# Substitutions in a minibinder against ribosomal protein L7/L12

The binder covered one face of a helix near the C-terminus of its target, bacterial 50S ribosomal protein L7/L12, together with a neighbouring loop. This surface mixed exposed hydrophobic side chains with acidic ones.

Target sequence: MSTVDLIINHITNQTMTYKMLREFTPFSLSEIKYRIEKNEPVMSVNDLKLDELKKIREVINRLNNLGTKVIVKDVTGEITLEVLNNMIASYEGIAEDTEEIDELMFSDED

Starting binder, 85 residues: SMSLAELIERLIRAQLEYLSEEQLADLEALKEEAKHSRLPEERERAREVYREVLITQMKTGIKSGNDETYARAKREMVEFAKENR

The two are predicted to dock like this:
Amino acid sequence: MSTVDLIINHITNQTMTYKMLREFTPFSLSEIKYRIEKNEPVMSVNDLKLDELKKIREVINRLNNLGTKVIVKDVTGEITLEVLNNMIASYEGIAEDTEEIDELMFSDED
Amino acid sequence: SMSLAELIERLIRAQLEYLSEEQLADLEALKEEAKHSRLPEERERAREVYREVLITQMKTGIKSGNDETYARAKREMVEFAKENR
Repeated sequence: MSTVDLIINHITNQTMTYKMLREFTPFSLSEIKYRIEKNEPVMSVNDLKLDELKKIREVINRLNNLGTKVIVKDVTGEITLEVLNNMIASYEGIAEDTEEIDELMFSDED
Repeated sequence: SMSLAELIERLIRAQLEYLSEEQLADLEALKEEAKHSRLPEERERAREVYREVLITQMKTGIKSGNDETYARAKREMVEFAKENR
């Protein structure tokens, strides 16, 4: 299974950063602190699951708004938020295509 | 002959960009279950998984830049939708 991983590079607004990470992950505060200290991912999602990709994007955006510096990685290495947005947009395109294809099952026009 | 549950597990665990001959046979078997299983729940489950495998192939094609994999998976979805009208 390939993942998109979120790593905290430099924590800012510590109280709010921990609160937010506790909201979006099952990790205890001590586990989050450990992962930050060891440069281990604080969040990892399946890179083929659109809803999971959207979730990690939301966390990234919130951390950026707090001033916390993050690193995002996938199977190719470090990626930008732009690359993640392109992945999400591509998968949203697939969802739209499959909705159009599903219409063929109920269409009278063919 | 493989059970529907084993067939589903094998296909879900595979990375599906380049299907082996064995994986192609598994995918075809799943398609047949979706069409012809005597149990309505098995037909519905097989159909759901077949669609998910094809969607995964489309995503994998995008991820690897493989236009042929994407196009093939999309064509299979269209053909399956027409057959299940």

The binder's third and fourth helices lay over target Leu48, Tyr91, Ile94, Thr98, Ile101 and Met105, while binder Arg51, Lys63 and Lys74 paired with target Asp102, Asp47 and Asp97, respectively. All structures and changes in binding described here were computed, not measured. Each trial altered the best binder so far, called the template, and was compared with it.

## 1. Positions 44 and 59

Changing glutamate 44 to leucine and lysine 59 to histidine left the predicted hold on the target about as it was. In helix 3, the new leucine reached target Phe106. The histidine preserved the lysine's hydrogen bond to the backbone of target Leu48 and its packing against Leu48, Tyr91 and Ile94. Losses elsewhere, including binder Ile55 against target Thr98, may have offset the added contact. The template stood.

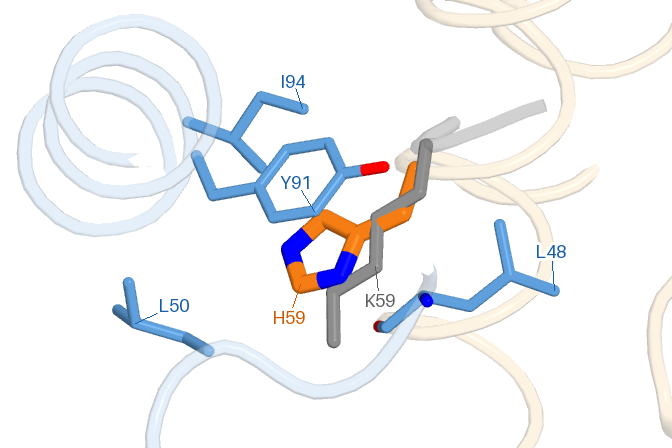
Lysine 59 to histidine, with the old side chain in gray, the new in orange, and target Leu48, Tyr91 and Ile94 in blue. In every panel, a dashed line is a polar contact in that particular model; the text follows the consensus of the predictions, so the two can differ.

## 2. Positions 51, 55, 62 and 84

With arginine 51 to tyrosine, isoleucine 55 to leucine, isoleucine 62 to arginine and asparagine 84 to arginine, the binder was predicted to bind far more loosely. The tyrosine reached target Met105 and Phe106 but replaced the salt bridge to Asp102 with a hydrogen bond. The leucine only grazed target Thr98, binder Arg62 lost target Ser90, and binder Arg84 traded packing for backbone hydrogen bonds. Lost charge pairing and poorer fit were both plausible causes.

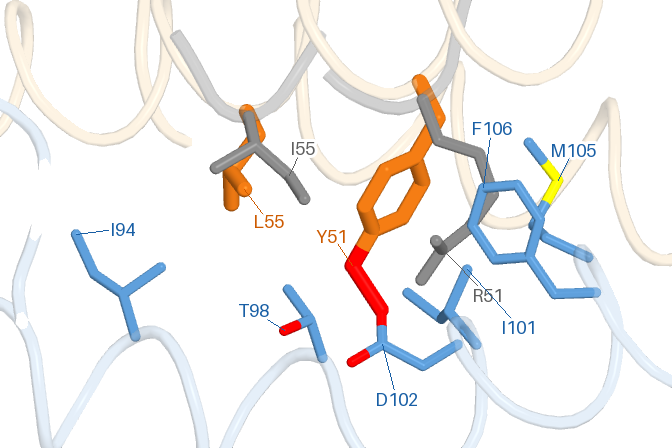
Arginine 51 to tyrosine and isoleucine 55 to leucine, near target Thr98, Asp102, Met105 and Phe106.

## 3. Positions 55 and 59

Isoleucine 55 to valine with lysine 59 to histidine was a large loss for predicted binding. The shorter valine no longer reached target Thr98, and the histidine kept its hydrogen bond to target Leu48 without packing against it. Because histidine had been tolerated in trial 1, the valine was the likelier cause, although it was not tested alone.

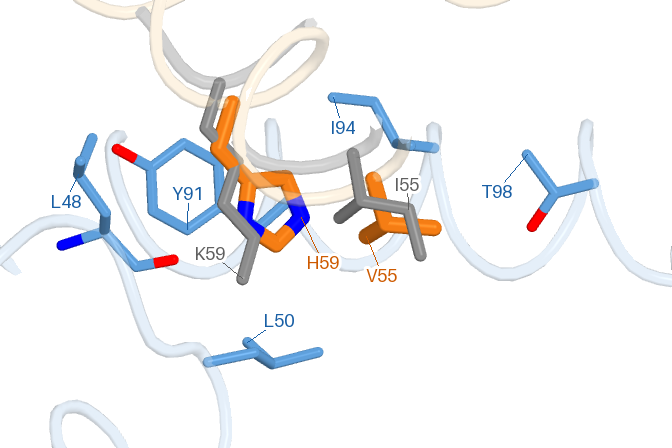
Lysine 59 to histidine and isoleucine 55 to valine, near target Leu48, Tyr91, Ile94 and Thr98.

## 4. Positions 55, 62, 81 and 84

The variant combining isoleucine 55 to threonine, isoleucine 62 to valine, alanine 81 to glycine and asparagine 84 to phenylalanine was expected to bind far less avidly than the template. These positions lost their packing against target Thr98, Ile94, Ile101 and Met105, respectively. Coverage thus thinned along the target helix, and the flexible glycine may also have destabilized binder helix 4.

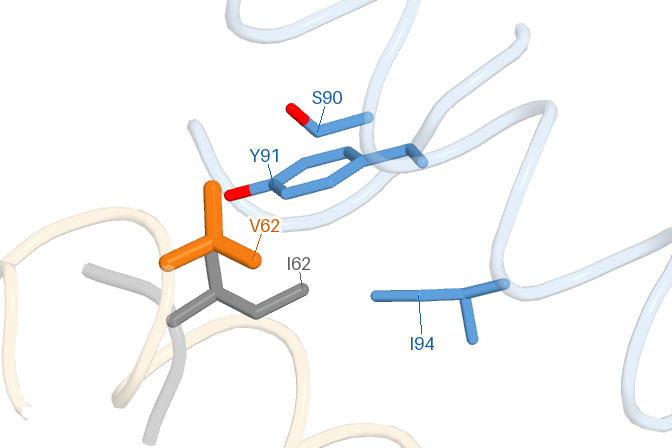
Isoleucine 62 to valine, beside target Ser90, Tyr91 and Ile94.

## 5. Position 78

Valine 78 to threonine left the modelled grip essentially unchanged. The valine in helix 4 had rested against target Ile101, which the similarly sized but more polar threonine only brushed. This contact appeared to matter little, and the starting design remained the template.

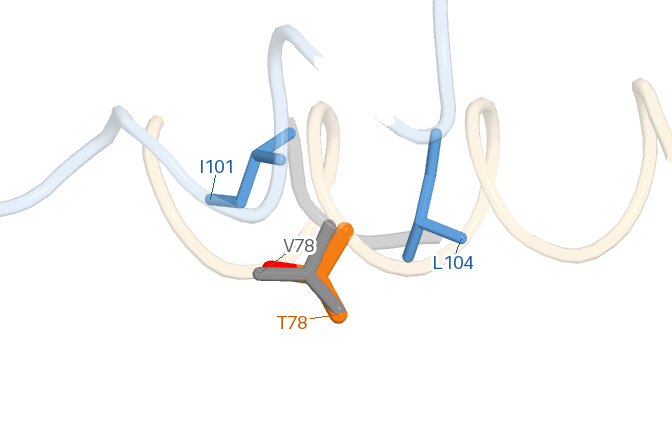
Valine 78 to threonine, beside target Ile101 and Leu104.

## 6. Positions 51 and 74

For arginine 51 to leucine with lysine 74 to asparagine, the prediction was much looser binding. The original residues had formed salt bridges with target Asp102 and Asp97, and the variant could not be placed reliably on the target. Removing positive charges that faced an acidic helix was a likely explanation, though the two substitutions could not be separated.

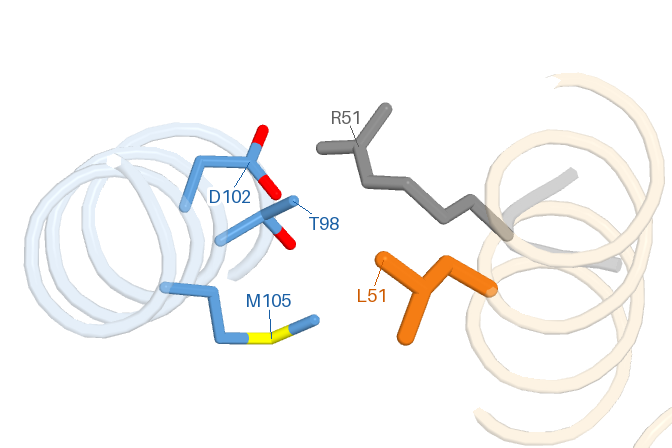
Arginine 51 to leucine, near target Thr98, Asp102 and Met105.

## 7. Positions 59, 62, 77 and 82

Together, lysine 59 to valine, isoleucine 62 to valine, methionine 77 to leucine and lysine 82 to glutamate were a large computed loss for binding. No dependable complex emerged. In the template, the first three positions had covered target Leu48 and the helix from Ser90 to Ile101, while the fourth lay at the margin. A short, branched valine at 59 could not supply a side-chain hydrogen bond, which may have contributed.

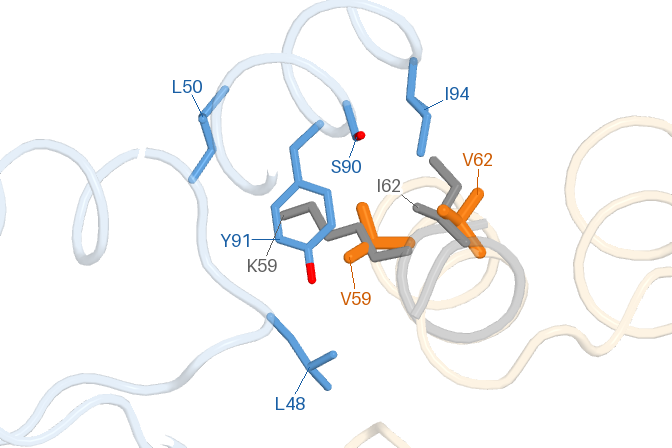
Lysine 59 to valine and isoleucine 62 to valine, near target Leu48, Ser90, Tyr91 and Ile94.

## 8. Positions 44, 58, 59 and 62

The variant carrying glutamate 44 to leucine, methionine 58 to glutamine, lysine 59 to histidine and isoleucine 62 to valine was predicted to bind more avidly, and it became the template. Binder Leu44, Arg47 and Glu48 gathered around target Phe106. The glutamine and histidine kept their predecessors' contacts, while the valine drew back from target Ser90 and Ile94.

Covering the aromatic ring probably helped, but the substitutions at 44 and 59 had been neutral in trial 1. The difference therefore involved position 58, position 62 or both, in a way their own contacts did not explain.

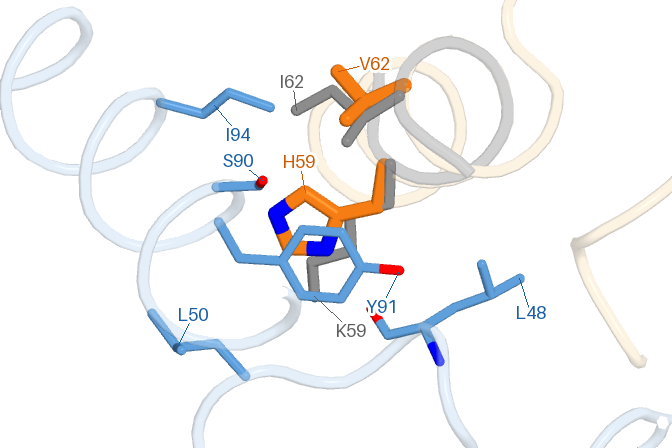
Lysine 59 to histidine and isoleucine 62 to valine, near target Leu48, Ser90, Tyr91 and Ile94.

## 9. Position 47

Arginine 47 to lysine tightened the predicted hold and was carried forward. Like the arginine, this helix 3 lysine lay against target Phe106 and hydrogen-bonded to the backbone of Met105, but it also formed a salt bridge with target Asp108. Since the charge was unchanged, the benefit probably came from placing it better.

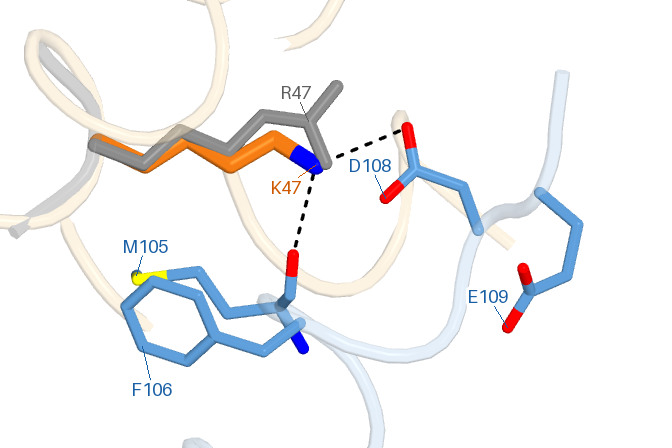
Arginine 47 to lysine, beside target Met105, Phe106 and Asp108.

## 10. Positions 44, 47, 58 and 59

With leucine 44 to glutamate, lysine 47 to arginine, glutamine 58 to methionine and histidine 59 to lysine, modelled binding was looser. All four restored starting residues. Binder positions 44 and 47 disengaged from target Met105, Phe106 and Asp108, whereas 58 and 59 kept their partners and the methionine added target Thr98. This suggested that the patch around Phe106 mattered, and the template was retained.

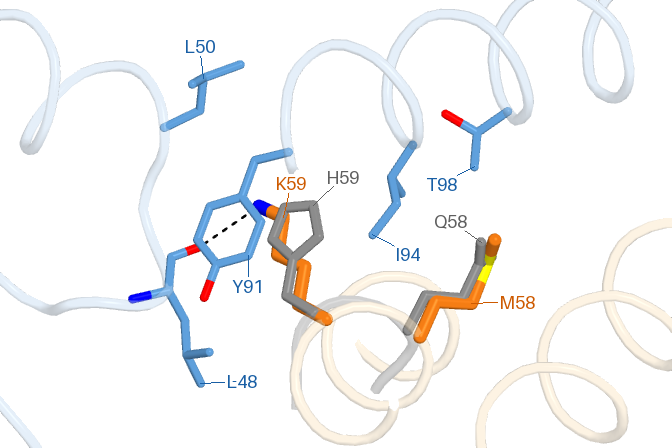
Histidine 59 to lysine and glutamine 58 to methionine, near target Leu48, Tyr91, Ile94 and Thr98.

## 11. Position 77

Methionine 77 to leucine was about neutral for predicted binding and was not adopted. Both residues met target Ile101 and Met105 from helix 4, consistent with either hydrophobic side chain sufficing. The salt bridge from binder Lys47 to target Asp108 disappeared without evident cost, a caution against attributing trial 9 wholly to that bond.

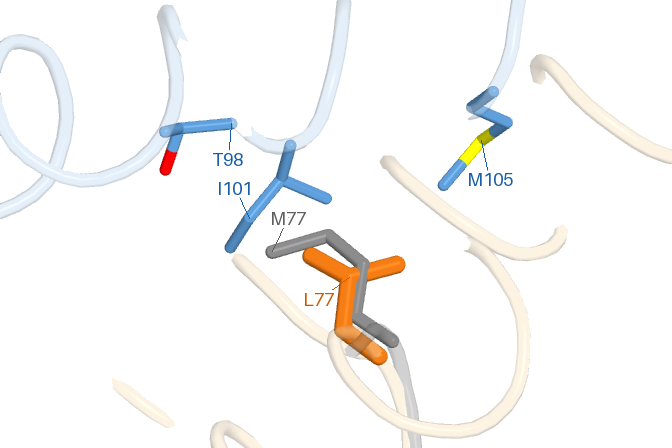
Methionine 77 to leucine, beside target Thr98, Ile101 and Met105.

## 12. Positions 17, 48, 58 and 81

The variant with glutamate 17 to asparagine, glutamate 48 to aspartate, glutamine 58 to serine and alanine 81 to methionine was expected to bind much less avidly. Its position on the target was uncertain. The first three substitutions shortened side chains that had touched target Leu48, Phe106 and Ile94, and the fourth added bulk beside target Met105. Lost reach or crowding could have been responsible.

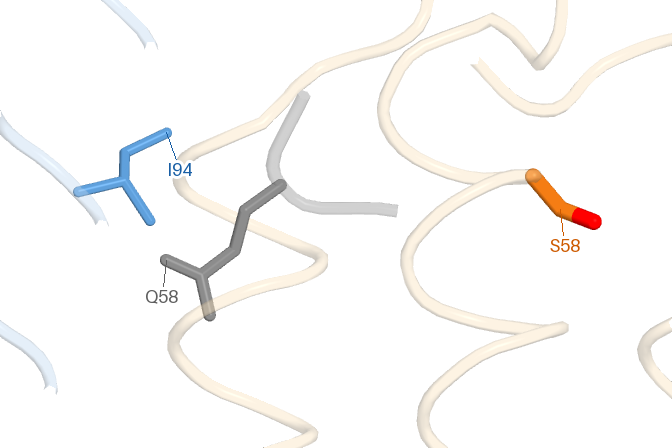
Glutamine 58 to serine near target Ile94, with the variant superimposed on the template's pose.

## 13. Positions 48 and 77

Glutamate 48 to lysine with methionine 77 to leucine left the computed hold much as it was, and neither was kept. The lysine leaned on target Phe106 as the glutamate had, and the leucine again met target Ile101 and Met105. Tolerance of the reversed charge suggested that binder position 48 worked mainly through its aliphatic stem.

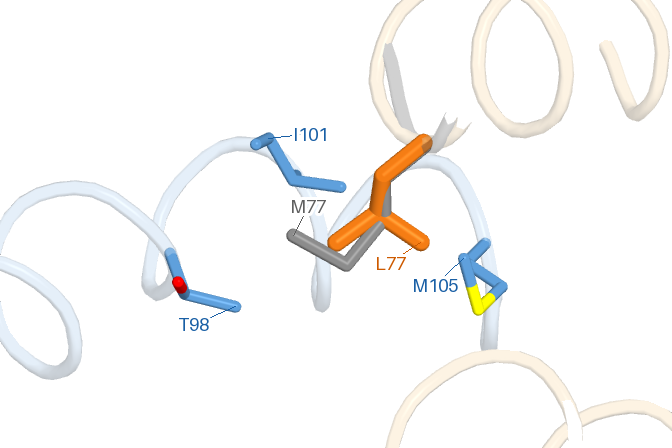
Methionine 77 to leucine, with target Thr98, Ile101 and Met105.

## 14. Positions 13 and 23

With arginine 13 to glutamate and glutamine 23 to aspartate, the binder was predicted to bind more tightly, and both entered the template. The arginine in helix 1 had lacked a stable partner, whereas the glutamate paired with target Lys49. Nearby, binder Gln15 gained hydrogen bonds to target Ser2 and Asp47, although binder Thr56 lost its contacts with the target loop. Position 23, in helix 2, stayed off the interface. The new charge pair was the more evident explanation, but it was not isolated.

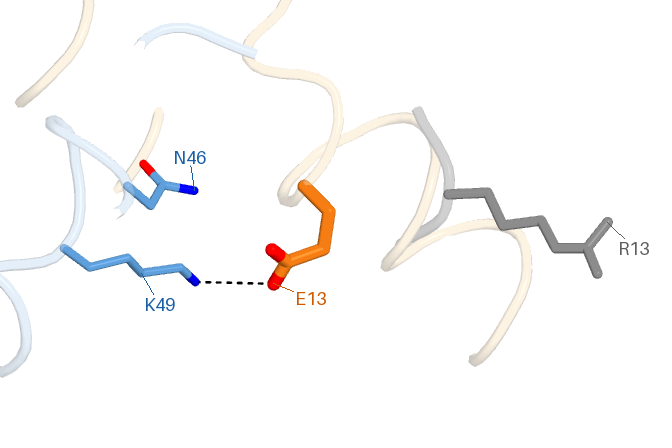
Arginine 13 to glutamate near target Asn46 and Lys49, with the earlier binder superimposed on the new pose.

## 15. Positions 43 and 44

Arginine 43 to phenylalanine with leucine 44 to asparagine was a large loss for modelled binding. No trustworthy arrangement of the complex was found. The arginine had made no lasting contact, while the leucine had covered target Phe106. A polar asparagine would suit that ring poorly, but earlier designs had docked with glutamate there, so the phenylalanine may also have done harm.

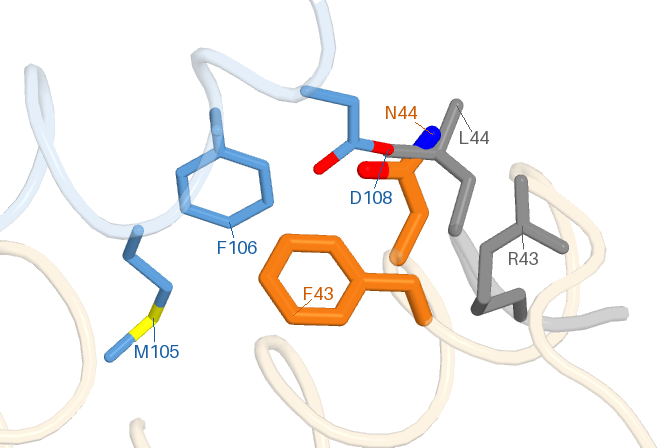
Arginine 43 to phenylalanine and leucine 44 to asparagine, overlaid on the template's pose near target Met105, Phe106 and Asp108.

## 16. Positions 15, 52, 59 and 63

The variant bearing glutamine 15 to histidine, glutamate 52 to aspartate, histidine 59 to glutamate and lysine 63 to glutamate was predicted to bind far less avidly. It could not be docked with any certainty. All four original residues had engaged the target stretch from Asn46 to Lys49. The new glutamates may have repelled target Asp47, particularly the one replacing its salt-bridge partner, binder Lys63.

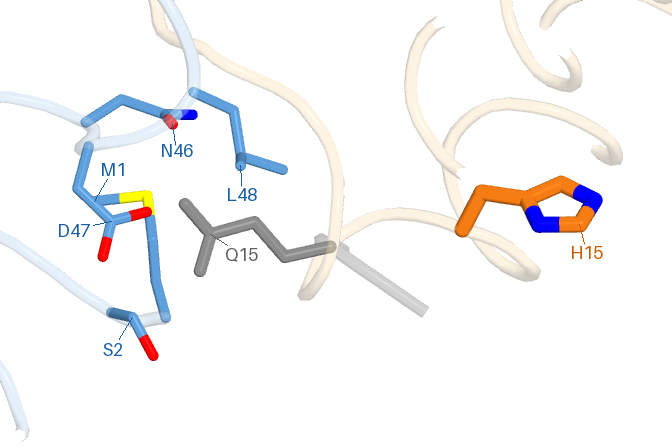
Glutamine 15 to histidine, overlaid on the template's pose near target Met1, Ser2, Asn46, Asp47 and Leu48.

## 17. Position 63

Lysine 63 to asparagine left the predicted hold far looser. From helix 3, the lysine had paired with target Asp47, hydrogen-bonded to Ser2 and lain against Leu48. The asparagine did none of this, the binder shifted, and binder Glu13 parted from target Lys49. A long, positive side chain here appeared to anchor this end of the interface.

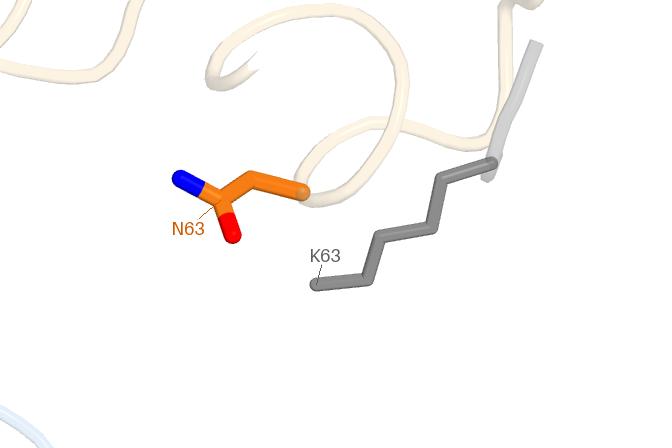
Lysine 63 to asparagine, with the earlier binder superimposed on the new pose and no target residue near enough to draw.

## 18. Positions 15 and 84

Glutamine 15 to isoleucine with asparagine 84 to tyrosine was a loss for computed binding. The glutamine, in a binder loop, had hydrogen-bonded to target Ser2, Asn46 and Asp47, whereas the isoleucine merely skimmed Met1. The tyrosine gave up the asparagine's bonds to target Leu104, Met105 and Asp108. Amides seemed better suited to these polar edges, though each position's share was unresolved.

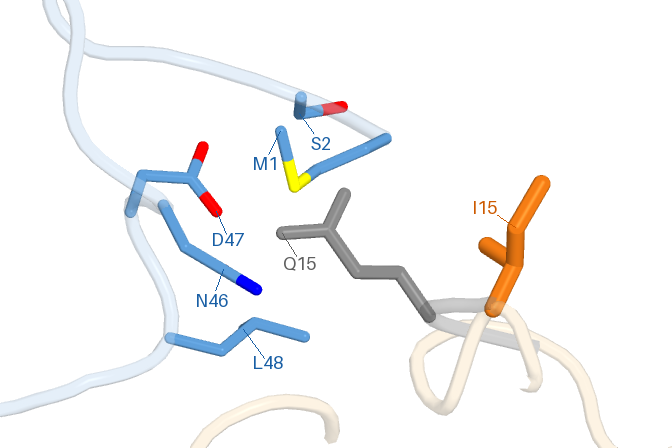
Glutamine 15 to isoleucine, near target Met1, Ser2, Asn46, Asp47 and Leu48.

## 19. Position 59

The histidine 59 to alanine variant was expected to bind far less avidly than the template. Alanine still touched target Leu48 and Tyr91 but lost Ile94 and the hydrogen bond to the Leu48 backbone. The site apparently needed both reach and a hydrogen-bond donor, which lysine and histidine offered and alanine, valine and glutamate did not.

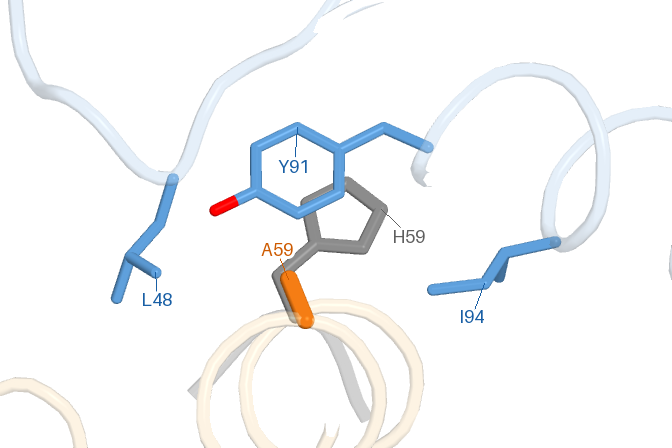
Histidine 59 to alanine, beside target Leu48, Tyr91 and Ile94.

## The best design and the target's preferences

The best design arose in trial 14 and was predicted to bind far better than the start. It carried Glu13, Asp23, Leu44, Lys47, Gln58, His59 and Val62, accumulated in trials 8, 9 and 14.

Final sequence: SMSLAELIERLIEAQLEYLSEEDLADLEALKEEAKHSRLPEERLRAKEVYREVLITQQHTGVKSGNDETYARAKREMVEFAKENR

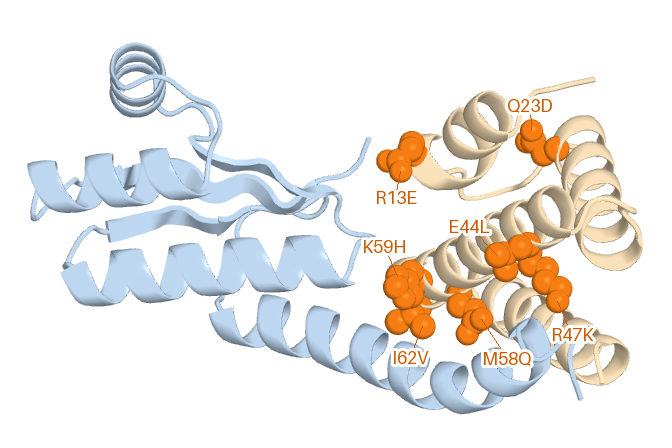
The final complex, with the target in pale blue, the binder in pale orange and side chains that differ from the start as orange spheres.

The predictions favored a binder that covered the target helix and was secured at both ends. Single substitutions gave the clearest evidence: binder Lys63 facing target Asp47, a sizeable hydrogen-bond donor at 59 facing target Leu48, and lysine over arginine at 47 near target Phe106 and Asp108.

Combined substitutions supported, less directly, positive binder residues at 51 and 74 for target Asp102 and Asp97, glutamate at 13 for target Lys49, leucine at 44 for target Phe106, isoleucine at 55 for target Thr98, and amides at 15 and 84. The binder tolerated lysine at 48, leucine at 77 and threonine at 78.

The predictions disfavored short side chains at 59 and 63, along with combinations that removed positive charge opposite the target's aspartates, replaced the hydrogen-bonding amides with hydrophobic groups, or thinned the packing along the target helix.